Student: The target is a predicted transcriptional regulator from Azospirillaceae.

Target sequence: MNDSTTDNHNPSDLGDLEREIMDLVWRRGPVNADAVREMLSRPLKESTVRTVLKRLEEKGYLTHDVEGRTFIYRAAQGRDRVAARAVKRIVDWFCGGSAEDVVVGMVETDMLTPEQLQALAEKIEQARKRGK

Starting binder: MPLSIEERFIRTLRRVIRRHGLRAGDKERFLSSDILYEFMDEFFDEVDDDGLSPEAEEAFYELMMELLDRVFEELQ

Co-folded model of the target and the binder:
Amino acid sequence: MNDSTTDNHNPSDLGDLEREIMDLVWRRGPVNADAVREMLSRPLKESTVRTVLKRLEEKGYLTHDVEGRTFIYRAAQGRDRVAARAVKRIVDWFCGGSAEDVVVGMVETDMLTPEQLQALAEKIEQARKRGK
Amino acid sequence: MPLSIEERFIRTLRRVIRRHGLRAGDKERFLSSDILYEFMDEFFDEVDDDGLSPEAEEAFYELMMELLDRVFEELQ
């Protein structure tokens, strides 16, 4: 249902602060807003941090539970799934949906060596043999 | 003389927009960047140094989204 209407997980909607917070949540597991504010690289008002968390939840990146009077946030999606969607968005924007063109371009511009490509291909084949 | 919360929101937002040179087509760039949170932090610093209840934060978020649309529609 949600996939047919909108993609609430469009990576172009995440700024640097939002990505920092997602990294904190993925690394630390469930956290409240105070914990997030204390771990951030720059000072922000508590109300600002809670607004960022609310916005991340509305975008589908977080969910919360209630403990007493406090929201406890956790990731709604894993880092790998979010990263995969970000790569797909780049492919769609710049390469007309051709992931092959992205990879070839990375090799041609020395962003990805042929050795790295071979190592990735081996990891992909191993994953396919495990069946999921 | 105290400005309404809406007037303070609009004033702060226009200041941040001008600081970053944003134009009418830049709403999505604003929303997906650190500029949004720079604005929010300045606004919350101006209107509530004592913190907000969760209910008040919800109301501010809804107000924010409505006012953002208006301000960006009015830009050149």

Tutor: Every structure and outcome here is a computed prediction, not a measurement.

Student: What does M40→V do in the binder's third helix?

Tutor: M40 rests against the target's T51. The design scores above the starting binder and becomes the current lead. V40 touches both T48 and T51 on the target, although the binder's F44 loses T48. A compact, branched side chain probably fits well against these threonines.

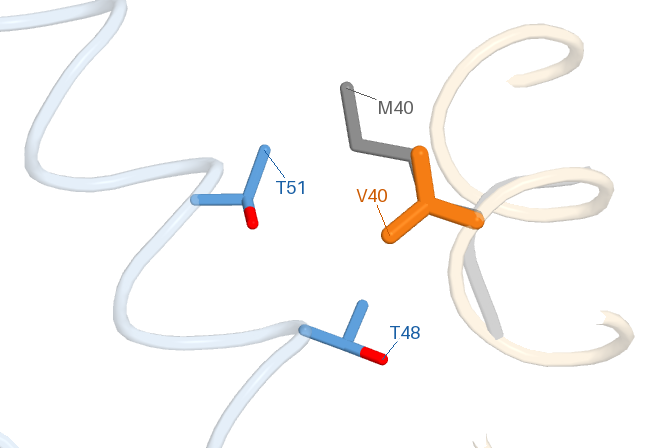
M40→V beside target T48 and T51, with the old side chain gray, the new one orange and target residues blue. Here and below, any dashes link polar atoms that lie close in one sampled model; the text counts only contacts that most of the models share.

Student: What about E58→D, in the fourth helix?

Tutor: In the current lead, the binder's E58 has no steady target contact. The design scores about level, so the mutation is dropped. D58 forms a salt bridge with the target's K54, with no evident benefit.

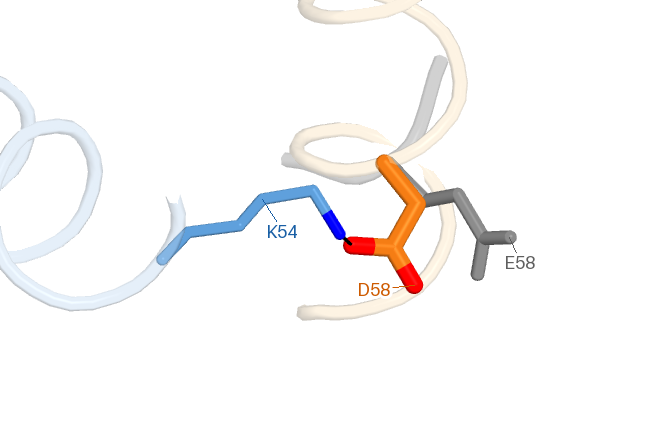
E58→D beside target K54.

Student: And D34→R, in the third helix?

Tutor: D34 hydrogen-bonds to the backbone of the target's D16 and L17, packs against both and forms a salt bridge with its R42. This scores far below the current lead. No reliable bound arrangement emerges, so new contacts cannot be read. Arginine probably cannot replace an acid that accepts backbone hydrogen bonds, and it may repel R42.

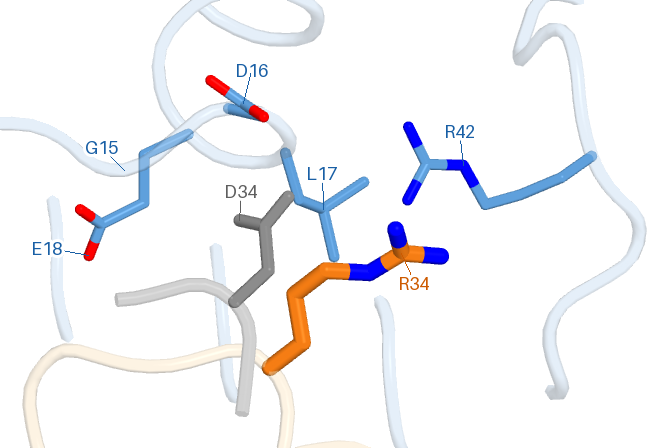
D34→R with target G15, D16, L17, E18 and R42.

Student: How does P54→K fare?

Tutor: The binder's P54, in the fourth helix, has no lasting hold on the target. The design scores about even with the current lead and is set aside. The lysine finds no steady partner either.

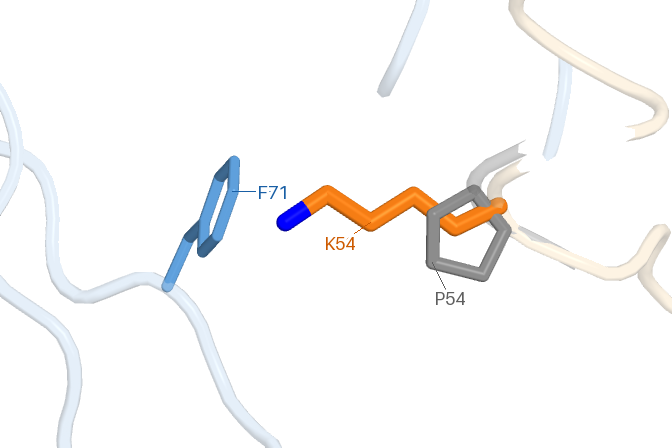
P54→K near target F71.

Student: What happens with L68→I?

Tutor: L68, further along that helix, makes no steady target contact. The design scores above the current lead and replaces it. I68 makes none either, so contacts do not explain the gain, though the binder's own packing might.

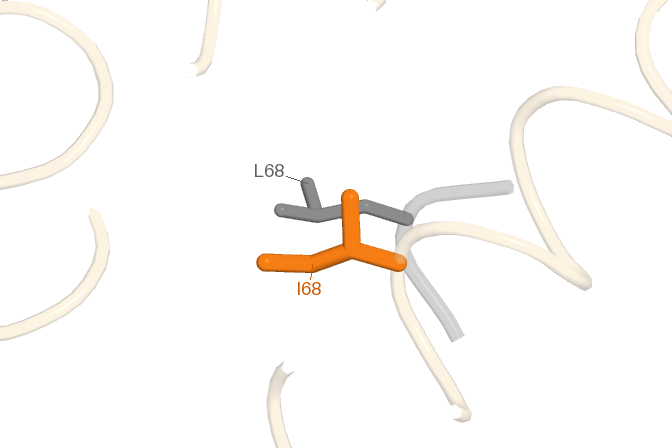
L68→I, with no target residue close enough to draw.

Student: And L52→P, in the loop before that helix?

Tutor: L52 has no regular partner on the target. With proline, the design scores below the current lead. P52 grazes the target's S47 and R50, and the binder's D50 gains a backbone hydrogen bond to S47. However, the binder's Y61 loses its packing on target T51 and its hydrogen bond to R55. A stiffer loop may shift the following helix.

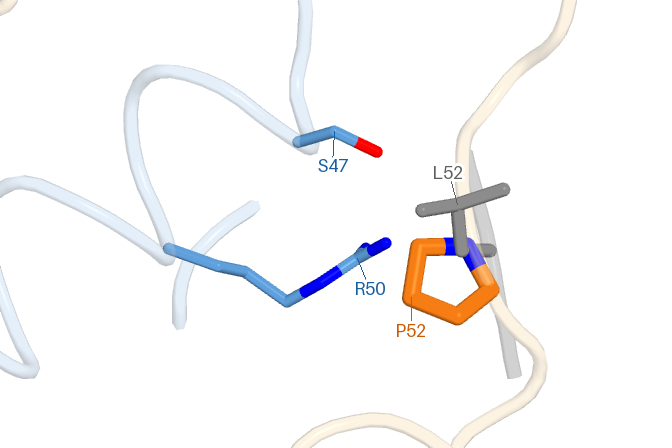
L52→P beside target S47 and R50.

Student: What does D34→S give?

Tutor: D34 sits against the target's D16 and L17, hydrogen-bonding to their backbone. The design scores below the current lead. S34 keeps no steady contact, although the binder's P54 now touches target R69. Serine is uncharged and probably too short to replace the carboxylate.

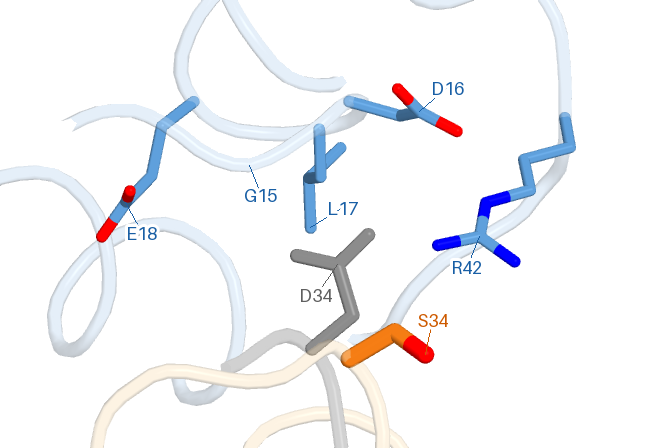
D34→S with target G15, D16, L17, E18 and R42.

Student: How about F44→Q, in the third helix?

Tutor: F44 lies against the target's K45 and S47. This design scores below the current lead. Q44 retains only K45, and a new salt bridge from the binder's D41 to that lysine does not compensate. A flexible amide probably covers this patch less well than a flat ring.

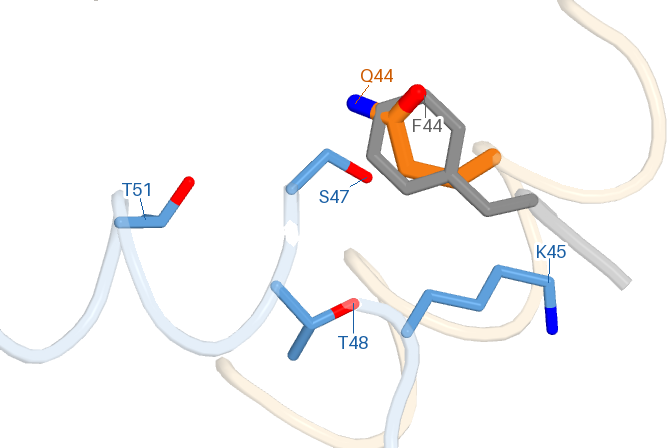
F44→Q with target K45, S47, T48 and T51.

Student: What about G51→N in the loop?

Tutor: The binder's G51 has no steady target contact. The design scores on a par with the current lead, so glycine stays. N51 also finds no partner, suggesting that this position adds little to the interface.

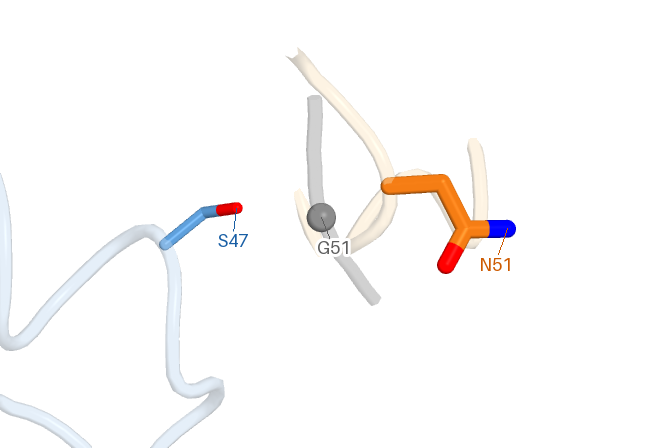
G51→N near target S47.

Student: And E58→D, now that the current lead carries I68?

Tutor: Here the binder's E58 forms a salt bridge with target K54. The score is essentially unchanged, and the mutation is not kept. D58 preserves the bridge, while the binder's D45 stops packing on target K45. Either acid seems adequate.

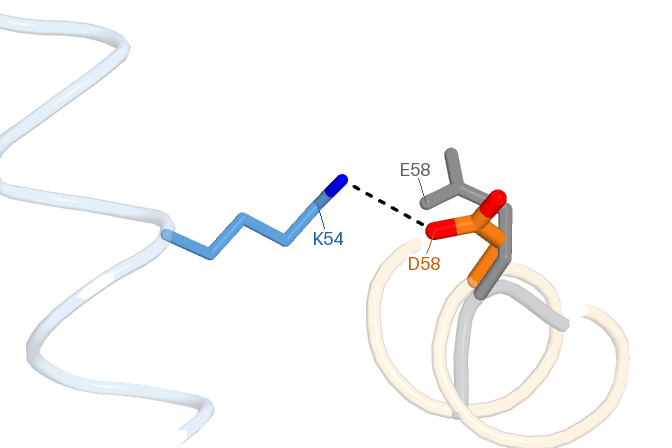
E58→D facing target K54.

Student: What comes of F44→Y?

Tutor: The phenylalanine packs against the target's K45 and S47. Tyrosine scores above the current lead and is carried forward. It touches the same residues, so no new contact accounts for the gain. It keeps the ring, and its hydroxyl may suit these polar surroundings.

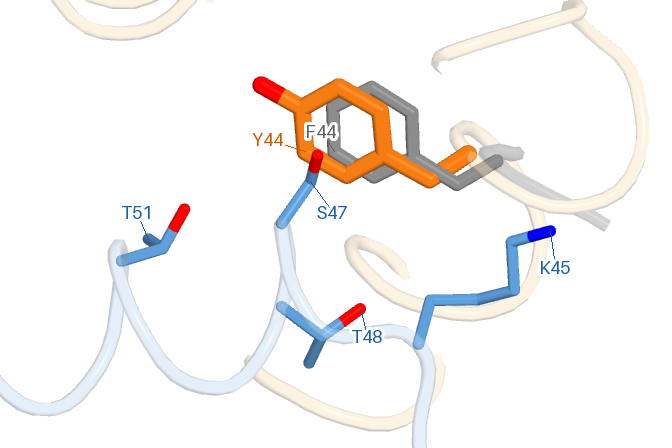
F44→Y with target K45, S47, T48 and T51.

Student: How does the combination D34→E/D49→K/E58→D do?

Tutor: D34 engages the target's D16, L17 and R42. D49, in the loop, has a salt bridge with target K45 and a hydrogen bond to S47, while the binder's E58 pairs with target K54. The design scores below the current lead. E34 and D58 keep the main contacts, but K49 has none, and the binder's Y44 loses target K45. Reversing the charge near that lysine is a plausible cause, though no design tests it alone.

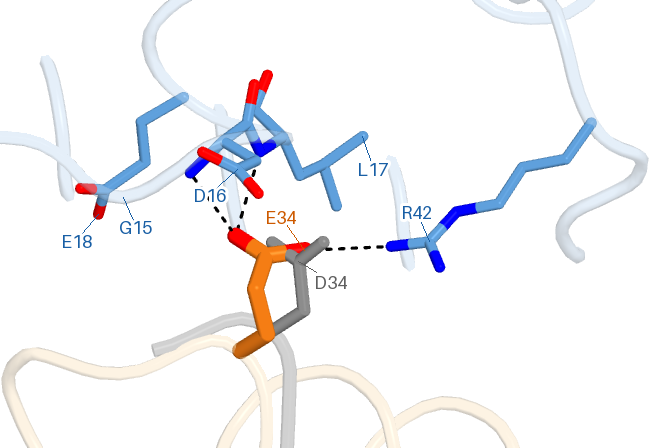
D34→E, from the combined design, with target G15, D16, L17, E18 and R42.

Student: And D34→S with Y44 in place?

Tutor: D34 here has both its hydrogen bonds to the target's D16 and L17 backbone and its salt bridge to R42. The design scores far below the current lead. Serine holds none of these. The binder's D49 also loses its bridge to target K45, which D48 picks up, and the binder's E57 loses its hydrogen bond to target S47. Removing this anchor seems to disturb distant contacts too.

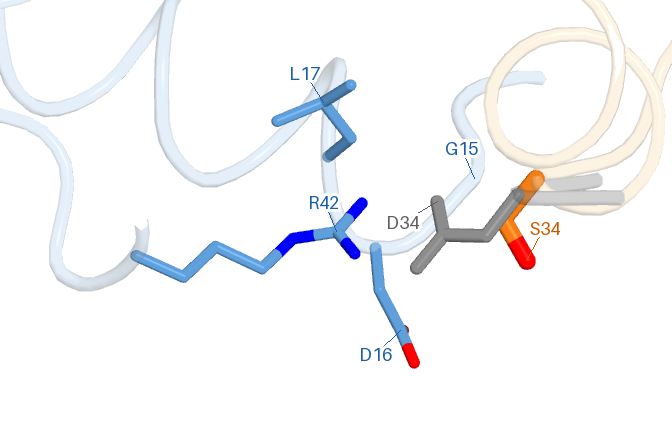
D34→S with target G15, D16, L17 and R42.

Student: What about Y37→A/D49→L/E58→H?

Tutor: Y37, in the third helix, packs against the target's L17, E18, V52 and R55 and hydrogen-bonds to E18 and R55. The binder's D49 holds target K45 and S47, and its E58 pairs with target K54. Together the mutations score below the current lead. A37 only brushes target L17, T48 and V52, L49 has no steady contact, and H58 trades the salt bridge for a hydrogen bond and packing. Losing the tyrosine and both acids probably outweighs new hydrogen bonds elsewhere, but their shares cannot be separated.

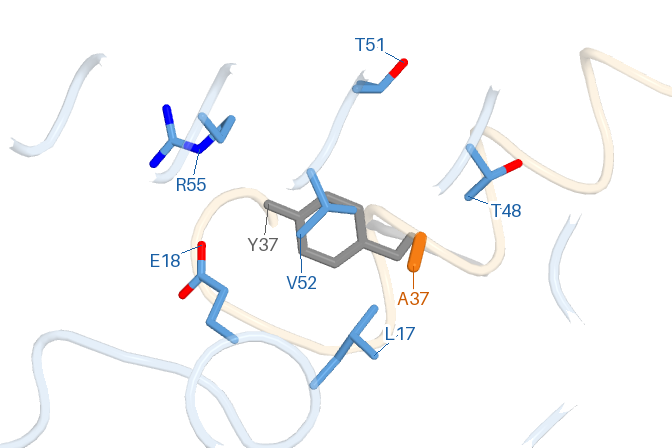
Y37→A, from the combined design, with target L17, E18, T48, T51, V52 and R55.

Student: What does E73→A change?

Tutor: E73, late in the fourth helix, has no steady target contact. The design scores much like the current lead, which stays. Alanine makes no contact either, as expected away from the interface.

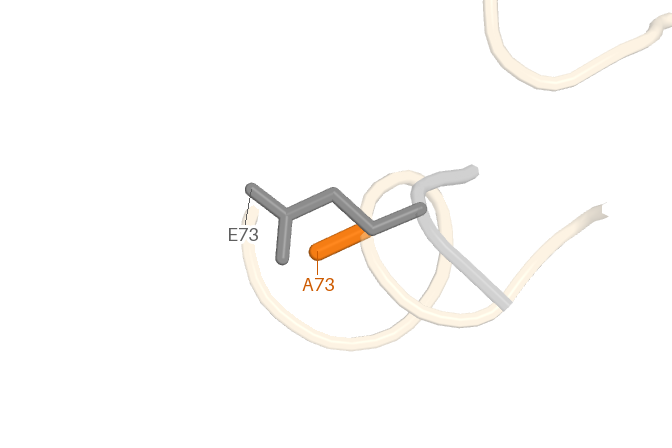
E73→A, with no target residue near enough to show.

Student: And Y44→L?

Tutor: Y44 rests on the target's K45 and S47. Leucine scores far below the current lead. It still touches both, but the surrounding contacts rearrange: the binder's Y37 loses its hydrogen bond to target R55, V40 loses target T51, and D49 loses its bridge to target K45. Together with the glutamine result, this suggests that the aromatic shape matters more than hydrophobicity alone.

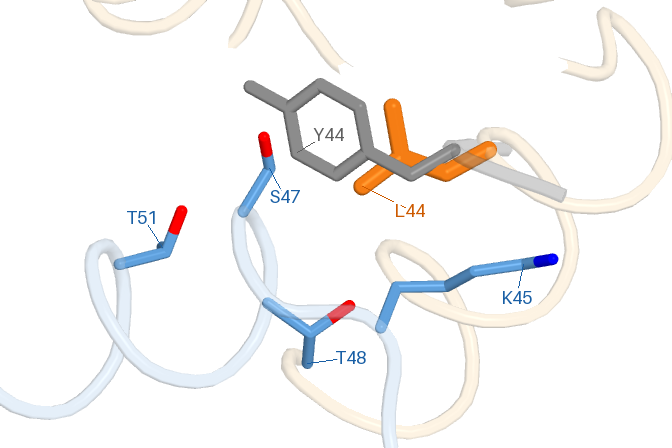
Y44→L with target K45, S47, T48 and T51.

Student: How does F39→Q/P54→K/E58→D fare?

Tutor: The binder's F39, in the third helix, and P54 have no steady target contact, while its E58 bridges to target K54. The design scores above the current lead and takes its place. Q39 has no steady contact, the binder's K54 grazes target F71, and D58 keeps the bridge. The binder's S32 gains hydrogen bonds to the target's K59 and D13 backbone, while L36 loses target R55. P54→K and E58→D were each neutral in earlier leads, so F39→Q or the combination may be responsible.

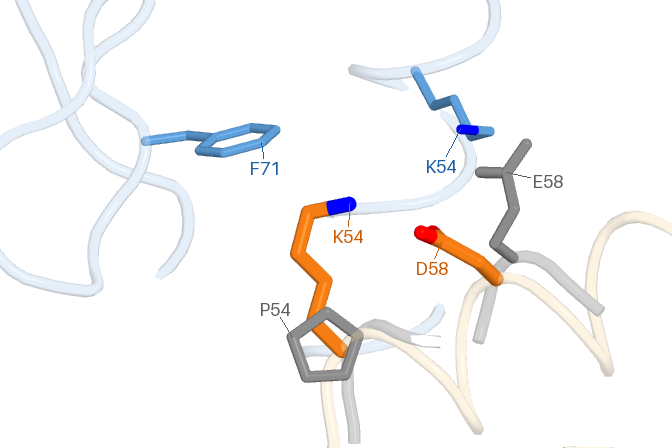
E58→D and P54→K with target K54 and F71.

Student: Which design is best overall?

Tutor: That one, carrying F39→Q/M40→V/F44→Y/P54→K/E58→D/L68→I. It scores far above the starting binder, and its interface is predicted with confidence.

Final binder: MPLSIEERFIRTLRRVIRRHGLRAGDKERFLSSDILYEQVDEFYDEVDDDGLSKEAEDAFYELMMELIDRVFEELQ

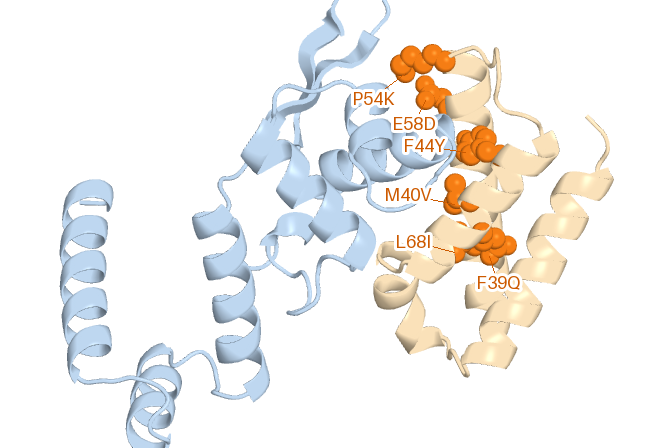
The final complex, with the target pale blue, the binder pale orange and side chains that differ from the start as orange spheres.

Student: So what does this target want from a binder?

Tutor: The predictions favor an acid at binder position 34, meeting the target's R42 and its backbone around L17. Position 44 does best with an aromatic ring, preferably tyrosine, against target K45 and S47. At 40, compact valine suits the target's T48 and T51.

The modelled interface also rests on the binder's Y37, spanning target L17, E18, V52 and R55, and its Y61, along target T51, K54, R55 and E58. Binder L31 and S32 add backbone hydrogen bonds. Acids line the target's basic residues: binder D41 and D49 at K45, E57 at R50, and either acid at 58 facing K54. These roles rest mostly on contacts rather than isolated mutations.

The predictions argue against arginine or serine at 34, leucine or glutamine at 44, and proline at 52. Less certainly, they discourage removing Y37 or the negative charge at 49.